The binder, a nanobody, covered a patch of a Bacillota TusA family sulfurtransferase made up of an N-terminal strand, the loop after it and one face of a neighboring helix.

Target sequence: MREIDARGLSCPEPVMQVNMALKAFPGEELKILVSEAHSYHNVEDLLKDKKIAYEGKELEEHYEIIARP

Starting nanobody: QVQLQESGGGLVQAGGSLRLSCAASGRTSSIYAMGWFRQAPGKEREFVATISWDRGKTYYTDSVKGRFTISRDNAKNTVYLQMNSLKPDDTAVYYCAASLIRIIDGGAEEAYNYWGQGTQVTVSS

Predicted structure:
């Protein structure tokens, strides 16, 4: 599993980070950290558009997404 | 595009020190990490150290912990590798690399998009 720390990044950077990671590590599970709800939503939308299964959860101070390409 | 230029390699006796430099130029604002890899004769290229640009976090392969220190000068877009207590096994071509990805595990070669030409480090007995 590859961990991508997009916390503290402004739109559109979190989505750009996930796109680059999907390209660099094709078929590998990604753990994605984002700080804000709109970044979480945008990453979810990206994964849905690409037909990638994922699980998301809200943690105390950030959001976590596990993408399973 | 990003260009990387290493310098500071050379010949040194075991127990000695060298400092490698890697200057980044071009679109450097998109770099989230820089690191060093090395390749000894007949071996695969291996991770040595990485430092993040935005948080200064460092990560080292076990064989260099306590002997090597990676640091950065953001004003000069330059990363340094201070190598102390050098051993013959440290002999290799050292490559600077830069990543556009904020990956937590900086040891994965696949995360690095830009590479320097390499600088030779030779440690003699």
């Amino acid at each position: 599993m590859r961990e991508i720390d997009a916390r503290g990044l402004s739109c559109p950077e979190p989505v750009m980070q996930v796109n680059m990671a999907l390209k660099a590590f094709p078929g590998e599970e990604l753990k994605i950290l984002v700080s804000e709800a709109h970044s979480y939503h945008n990453v979810e939308d990206l994964l849905k558009d690409k037909k990638i299964a994922y699980e998301g959860k809200e943690l105390e101070e950030h959001y976590e997404i596990i993408a399973r390409p | 595009q990003v260009q990387l230029q290493e310098s500071g390699g050379g010949l040194v006796q075991a127990g000695g020190s060298l400092r490698l430099s890697c200057a980044a130029s071009g679109r450097t604002s998109s770099i989230y990490a820089m690191g060093w890899f090395r390749q000894a004769p007949g071996k695969e290229r291996e991770f040595v150290a990485t430092i993040s640009w935005d948080r200064g976090k460092t990560y080292y392969t076990d064989s260099v912990k306590g002997r090597f220190t990676i640091s950065r000068d953001n004003a000069k877009n330059t990363v340094y590798l201070q190598m102390n207590s050098l051993k013959p096994d440290d002999t290799a071509v050292y490559y600077c690399a830069a990543s556009l990805i904020r990956i937590i595990d900086g040891g994965a070669e696949e995360a690095y998009n830009y590479w320097g030409q390499g600088t030779q480090v030779t440690v003699s007995s």

The strand offered R2, E3, I4 and D5, the loop R7 and L9, and the helix Q17, M20 and A21, with F25 just beyond. The nanobody met this surface mainly through CDR3. Numbering is sequential along each chain and follows no antibody scheme. Every structure and every verdict on binding here was computed, not measured. Each mutant was made from, and compared with, the best design so far, called the incumbent.

## Mutant 1

R102Y/I104T altered two CDR3 residues. R102 had hydrogen-bonded to target D5, R7 and Q17 and lain against L9, while I104 paired backbones with target E3 and touched D5. The modelled interface deteriorated sharply, and no reliable pose emerged. Tyrosine cannot reproduce arginine's hydrogen bonds to the target backbone, which may have mattered, though neither substitution was tested alone.

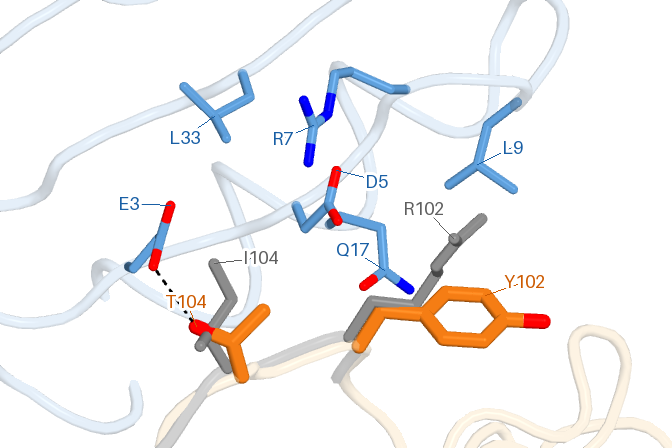
R102Y/I104T near target E3, D5, R7, L9 and Q17, with old side chains gray, new ones orange and target residues blue. Dashes in these pictures mark polar contacts in a single prediction; the text goes by what most predictions agree on, which may be fewer bonds.

## Mutant 2

In A33G/W53L/R55D, only R55 of CDR2 had a steady partner, a salt bridge to target D5. The mutant was far inferior by the score. None of the new residues held a contact, and binder R102 stopped packing against target Q17. An aspartate near target D5 may have repelled it, or the smaller residues at 33 and 53 may have loosened the loops.

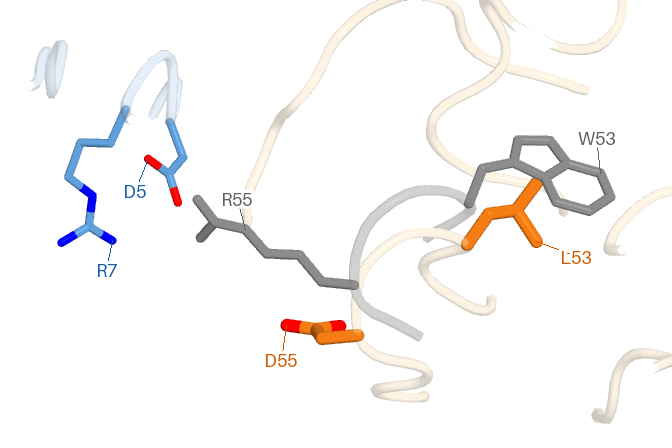
R55D and W53L with target D5 and R7.

## Mutant 3

I101Y/R102H/I103F put rings at three consecutive positions. I101 had rested on target M20, R102 on the strand, loop and helix, and I103 on target R2, I4 and F25. Binding was predicted to be much weaker, with no dependable pose. The rings may have been too bulky for this stretch.

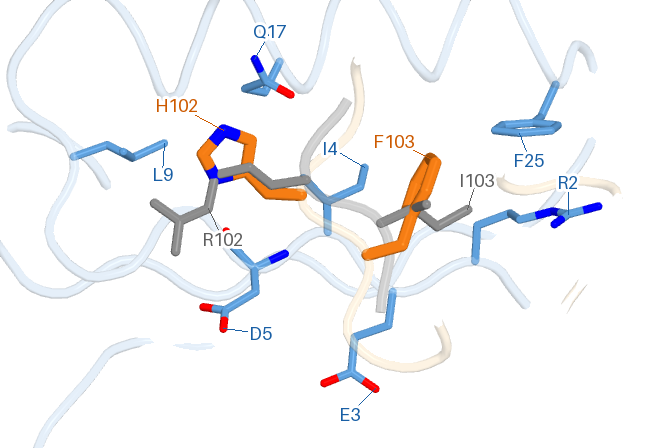
R102H and I103F among target R2, I4, D5, L9, Q17 and F25.

## Mutant 4

R102Y/I103M replaced the hydrogen-bonding arginine and the isoleucine lying against target I4 and F25. It underperformed badly in silico and could not be placed with confidence. Methionine is still hydrophobic, so suspicion fell more on the lost arginine.

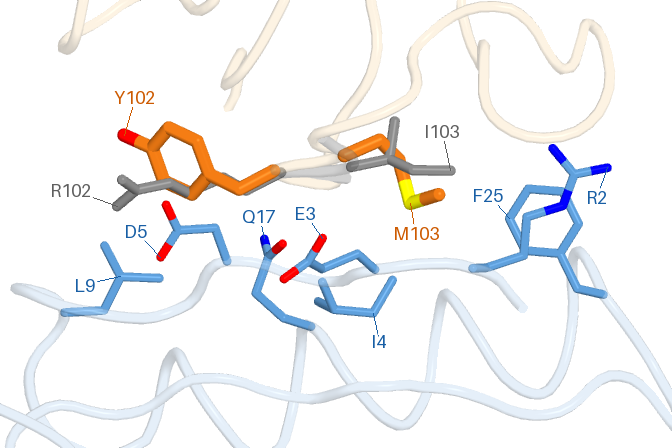
R102Y and I103M near target I4, D5, L9, Q17 and F25.

## Mutant 5

Y32L/R102F/I103V/D105F changed the same pair and two peripheral residues: Y32 of CDR1 had grazed target L9, E13 and Q17, and D105 had brushed target R2. The set was predicted to be strongly deleterious. The pose was uncertain, leaving only the general point that a phenylalanine side chain offers none of arginine's hydrogen bonds.

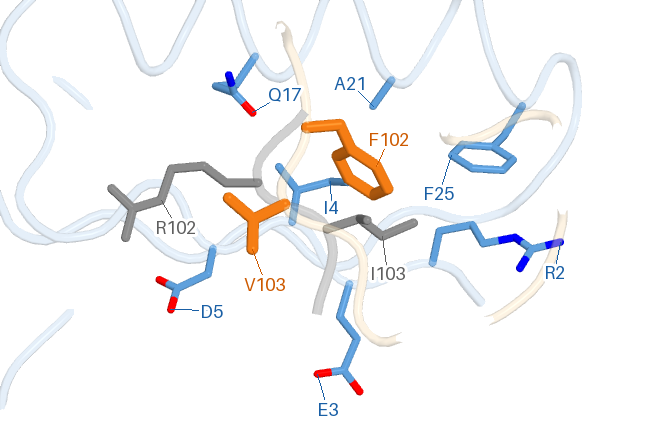
R102F and I103V, laid onto the earlier design's pose, with target I4, D5, Q17 and F25.

## Mutant 6

R55Q/R102Q/E110F removed both arginines that engaged target D5, plus a glutamate resting on target F25. The mutant was greatly inferior by the score and found no trustworthy pose. Glutamine is polar but shorter than arginine and uncharged, perhaps a poor match for the acidic strand. The starting design remained the incumbent.

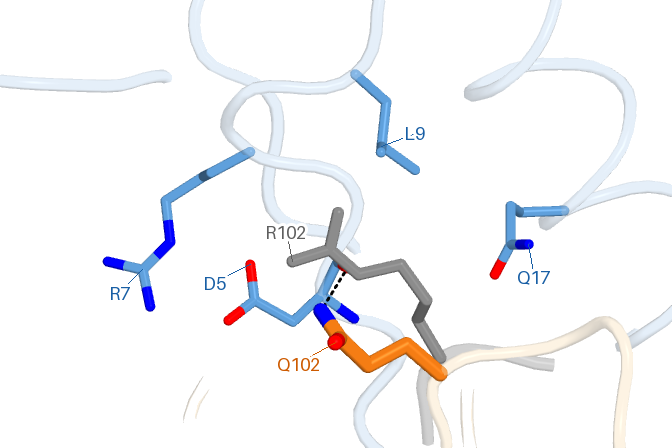
R102Q with target D5, R7, L9 and Q17.

## Mutant 7

I101L/I103V reshaped the aliphatic residues flanking R102, which had touched target M20 and target R2, I4 and F25, respectively. The modelled interface improved, and this mutant became the incumbent. L101 now reached target I4, Q17 and A21 as well as M20. V103 retained only I4, and binder A111 eased away from target F25. Leucine branches farther from the backbone than isoleucine and probably fitted better between strand and helix, perhaps helped by its smaller neighbor.

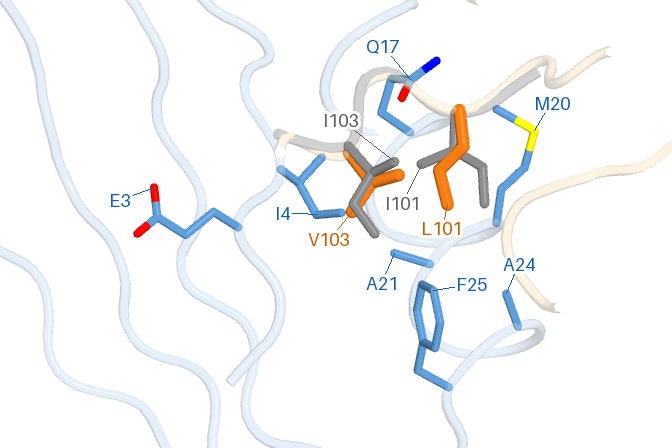
I101L/I103V among target I4, Q17, M20, A21 and F25.

## Mutant 8

L101Y/I104L/A108V/A111I changed the newly seated leucine, the residue paired with target E3, and two alanines near target F25. It was predicted to bind far more weakly, and no convincing pose was found. Added bulk may have crowded the hydrophobic patch.

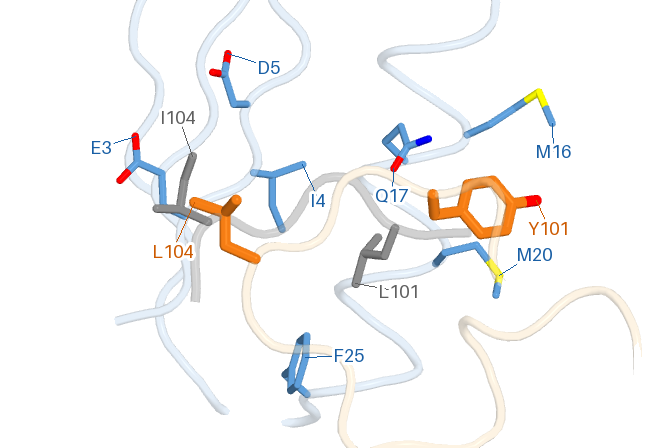
L101Y and I104L near target E3, I4, D5, Q17, M20 and F25.

## Mutant 9

V103P/I104M/A111V altered residues touching target I4, the E3 backbone and, faintly, F25. The modelled interface deteriorated severely, leaving the pose unresolved. Proline restricts the backbone and may have distorted the segment that paired with the target strand.

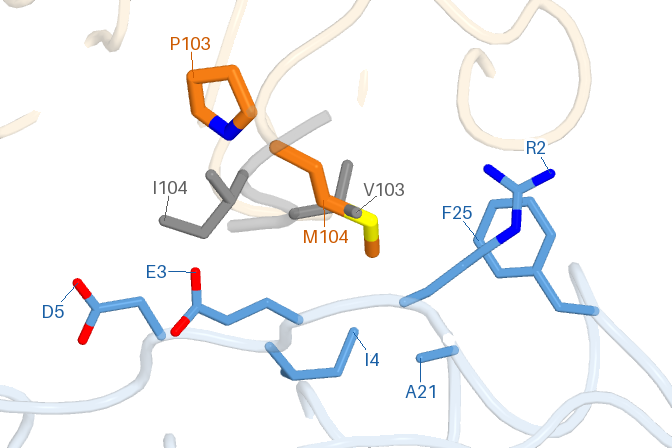
I104M and V103P beside target E3, I4, D5 and F25.

## Mutant 10

L100K/R102Y replaced the central arginine and L100, which had lain on target M20 and hydrogen-bonded to Q17 through its backbone. This pair underperformed by a wide margin in silico. As with every earlier replacement of R102, no reliable pose remained, so the lysine could not be judged separately.

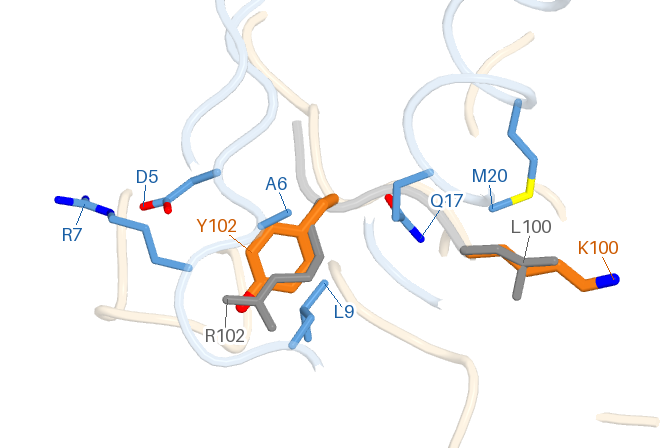
R102Y and L100K with target D5, R7, L9, Q17 and M20.

## Mutant 11

R55S/L100K/R102Y repeated that pair and also changed R55, which had no steady target contact in the incumbent. The combination was predicted to be highly deleterious. The pose was again uncertain, so serine at 55 offered no apparent rescue.

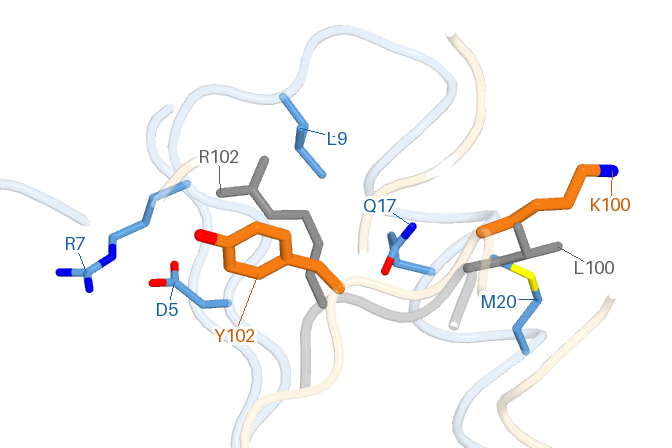
R102Y and L100K near target D5, L9, Q17 and M20.

## Mutant 12

I104T/G106L/G107S/A108P remodelled the later part of CDR3. I104 had engaged target E3 and D5, A108 had touched target F25, and the glycines had no steady partners. The mutant was superior by the score and was carried forward.

T104 kept the backbone pairing with target E3 but released D5, P108 lay against target R2, and L106 and S107 made no lasting contact. Binder R102 lost its side-chain hydrogen bonds to the target backbone at D5 and R7. The contacts therefore did not explain the gain, though trading glycines away and adding proline may have stiffened the loop. I104T was evidently tolerable here, which pointed toward R102Y as the trouble in mutant 1.

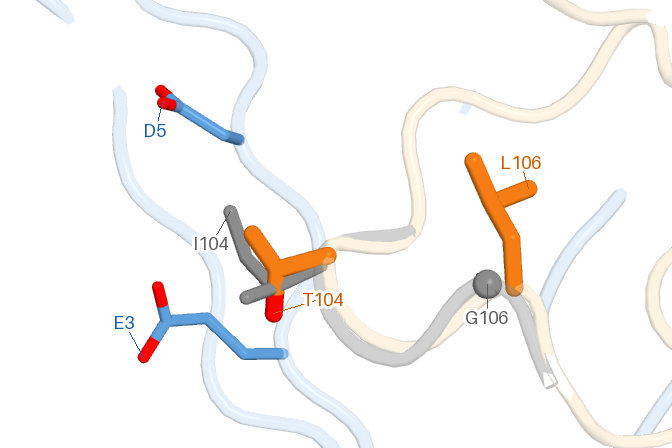
I104T and G106L with target E3 and D5.

## Mutant 13

L100I/R102K/P108Y/A111V changed residues touching target M20, the D5/L9/Q17 site, R2 and, lightly, F25. Predicted binding was much weaker. I100 and K102 kept their predecessors' contacts, while Y108 and V111 only skimmed the target. Binder V103 gained target F25, but L101 lost target I4, and a salt bridge that binder D105 had formed with target R2 broke. The loop probably shifted, so the lysine could not be singled out.

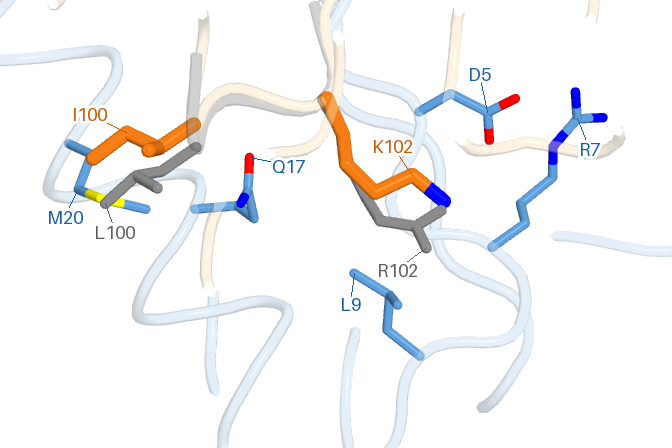
R102K and L100I near target D5, R7, L9, Q17 and M20.

## Mutant 14

S52R/S99T/L100K changed two serines without steady target contacts and the leucine on target M20. It outperformed the incumbent in silico and replaced it. K100 kept both the M20 packing, presumably through its methylene chain, and the backbone bond to target Q17. R52 and T99 made no lasting contact, and binder L101 lost a contact with target F25, so the cause of the gain was unclear. Lysine's acceptability here further implicated R102Y in mutants 10 and 11.

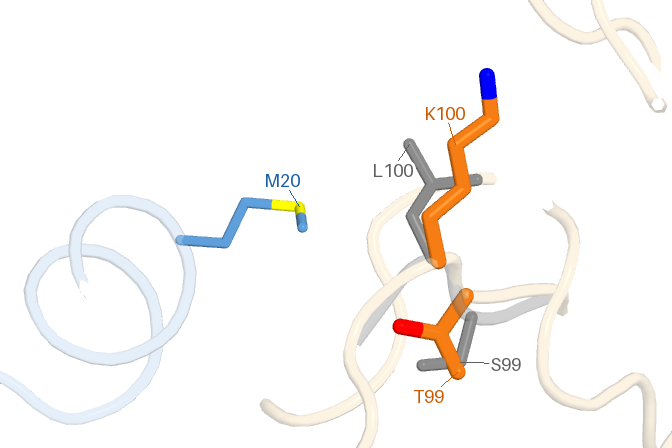
L100K and S99T with target M20.

## Mutant 15

L101Y/T104A replaced the leucine nestled among target I4, M20 and A21 and the threonine against target E3. The mutant was markedly inferior by the score. Like both earlier mutants with Y101, it had no credible pose, suggesting that the space was too tight for tyrosine.

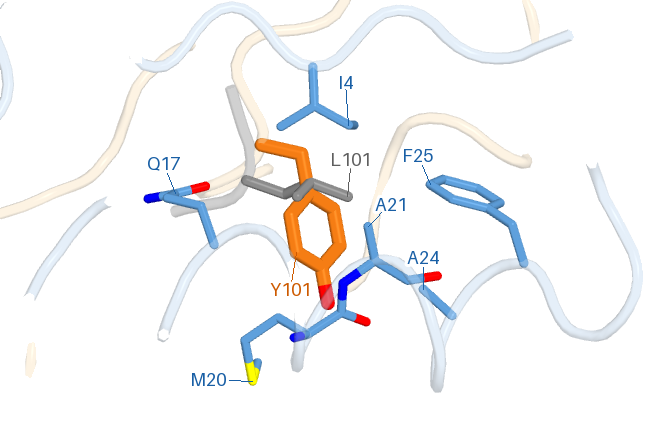
L101Y among target I4, Q17, M20, A21 and F25.

## Mutant 16

K100V/P108D exchanged the lysine on target M20 and a proline now only brushing target R2 and F25. The modelled interface deteriorated greatly. V100 kept the old contacts, and binder D108 and E110 formed salt bridges with target R2, while D105 lost its own. Binder L101 and V103 both left target I4 for F25. The new charge pairs may have pulled the loop from its hydrophobic seat.

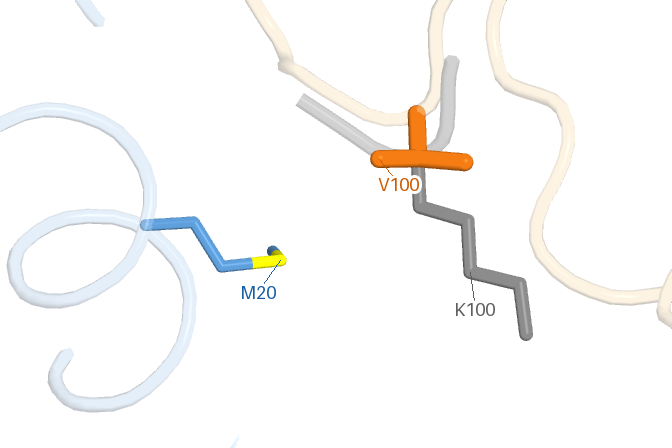
K100V with target M20.

## Mutant 17

K100W/L101M changed both residues lying on target M20, the second of which also touched I4 and A21. It was predicted to bind more weakly. W100 spread over target M16, Q17 and M20, and binder P108 gained target F25, but M101 did not reach target I4. Extra helix coverage apparently failed to compensate for that loss.

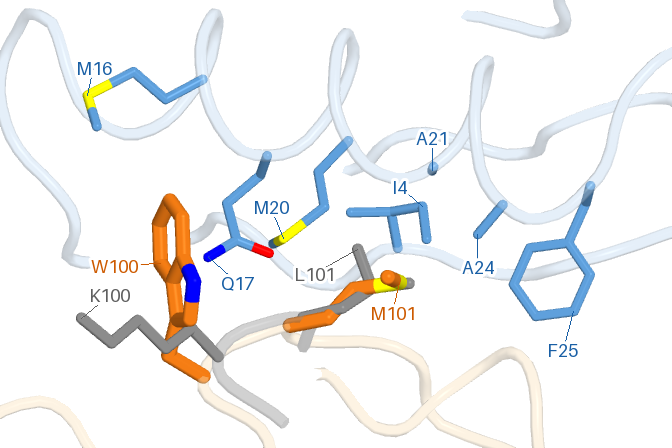
L101M and K100W among target I4, M16, Q17, M20 and A21.

## The final design

Mutant 14 was the best overall, with a confidently modelled interface and a score far superior to the start. It carried S52R/S99T/L100K/I101L/I103V/I104T/G106L/G107S/A108P.

Final sequence: QVQLQESGGGLVQAGGSLRLSCAASGRTSSIYAMGWFRQAPGKEREFVATIRWDRGKTYYTDSVKGRFTISRDNAKNTVYLQMNSLKPDDTAVYYCAATKLRVTDLSPEEAYNYWGQGTQVTVSS

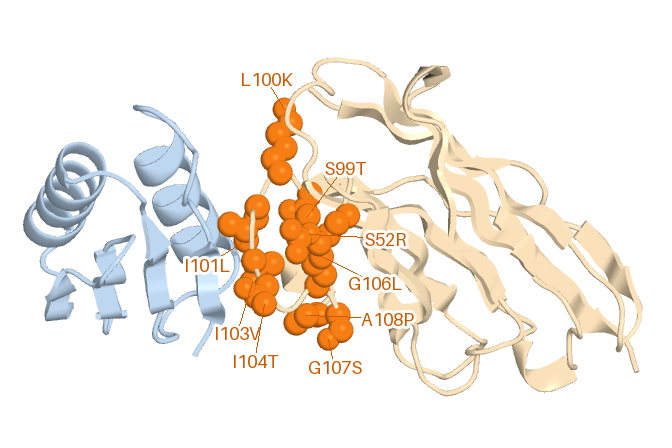
The final complex, with the target pale blue, the binder pale orange and side chains that differ from the start as orange spheres.

The predictions favored a CDR3 whose backbone paired with target E3 and D5 through positions 104 and 102, and bonded to target Q17 through 100 and 102. Arginine was preferred at 102, lying against target L9 and Q17 and, in the final model, again bonding to the D5 backbone through its side chain. Every mutant that replaced it fared far worse, although none did so in isolation.

Leucine at 101 and valine at 103 suited the hydrophobic patch around target I4, and all three posed mutants that lost the contact between 101 and I4 underperformed. Position 100 accepted leucine or lysine over target M20, and 104 accepted isoleucine or threonine. At the rim, binder D105 paired with target R2, and E110 rested on target F25. The models argued against tyrosine at 101, rings at 102, proline within the paired strand, and new peripheral contacts gained at the expense of packing on target I4.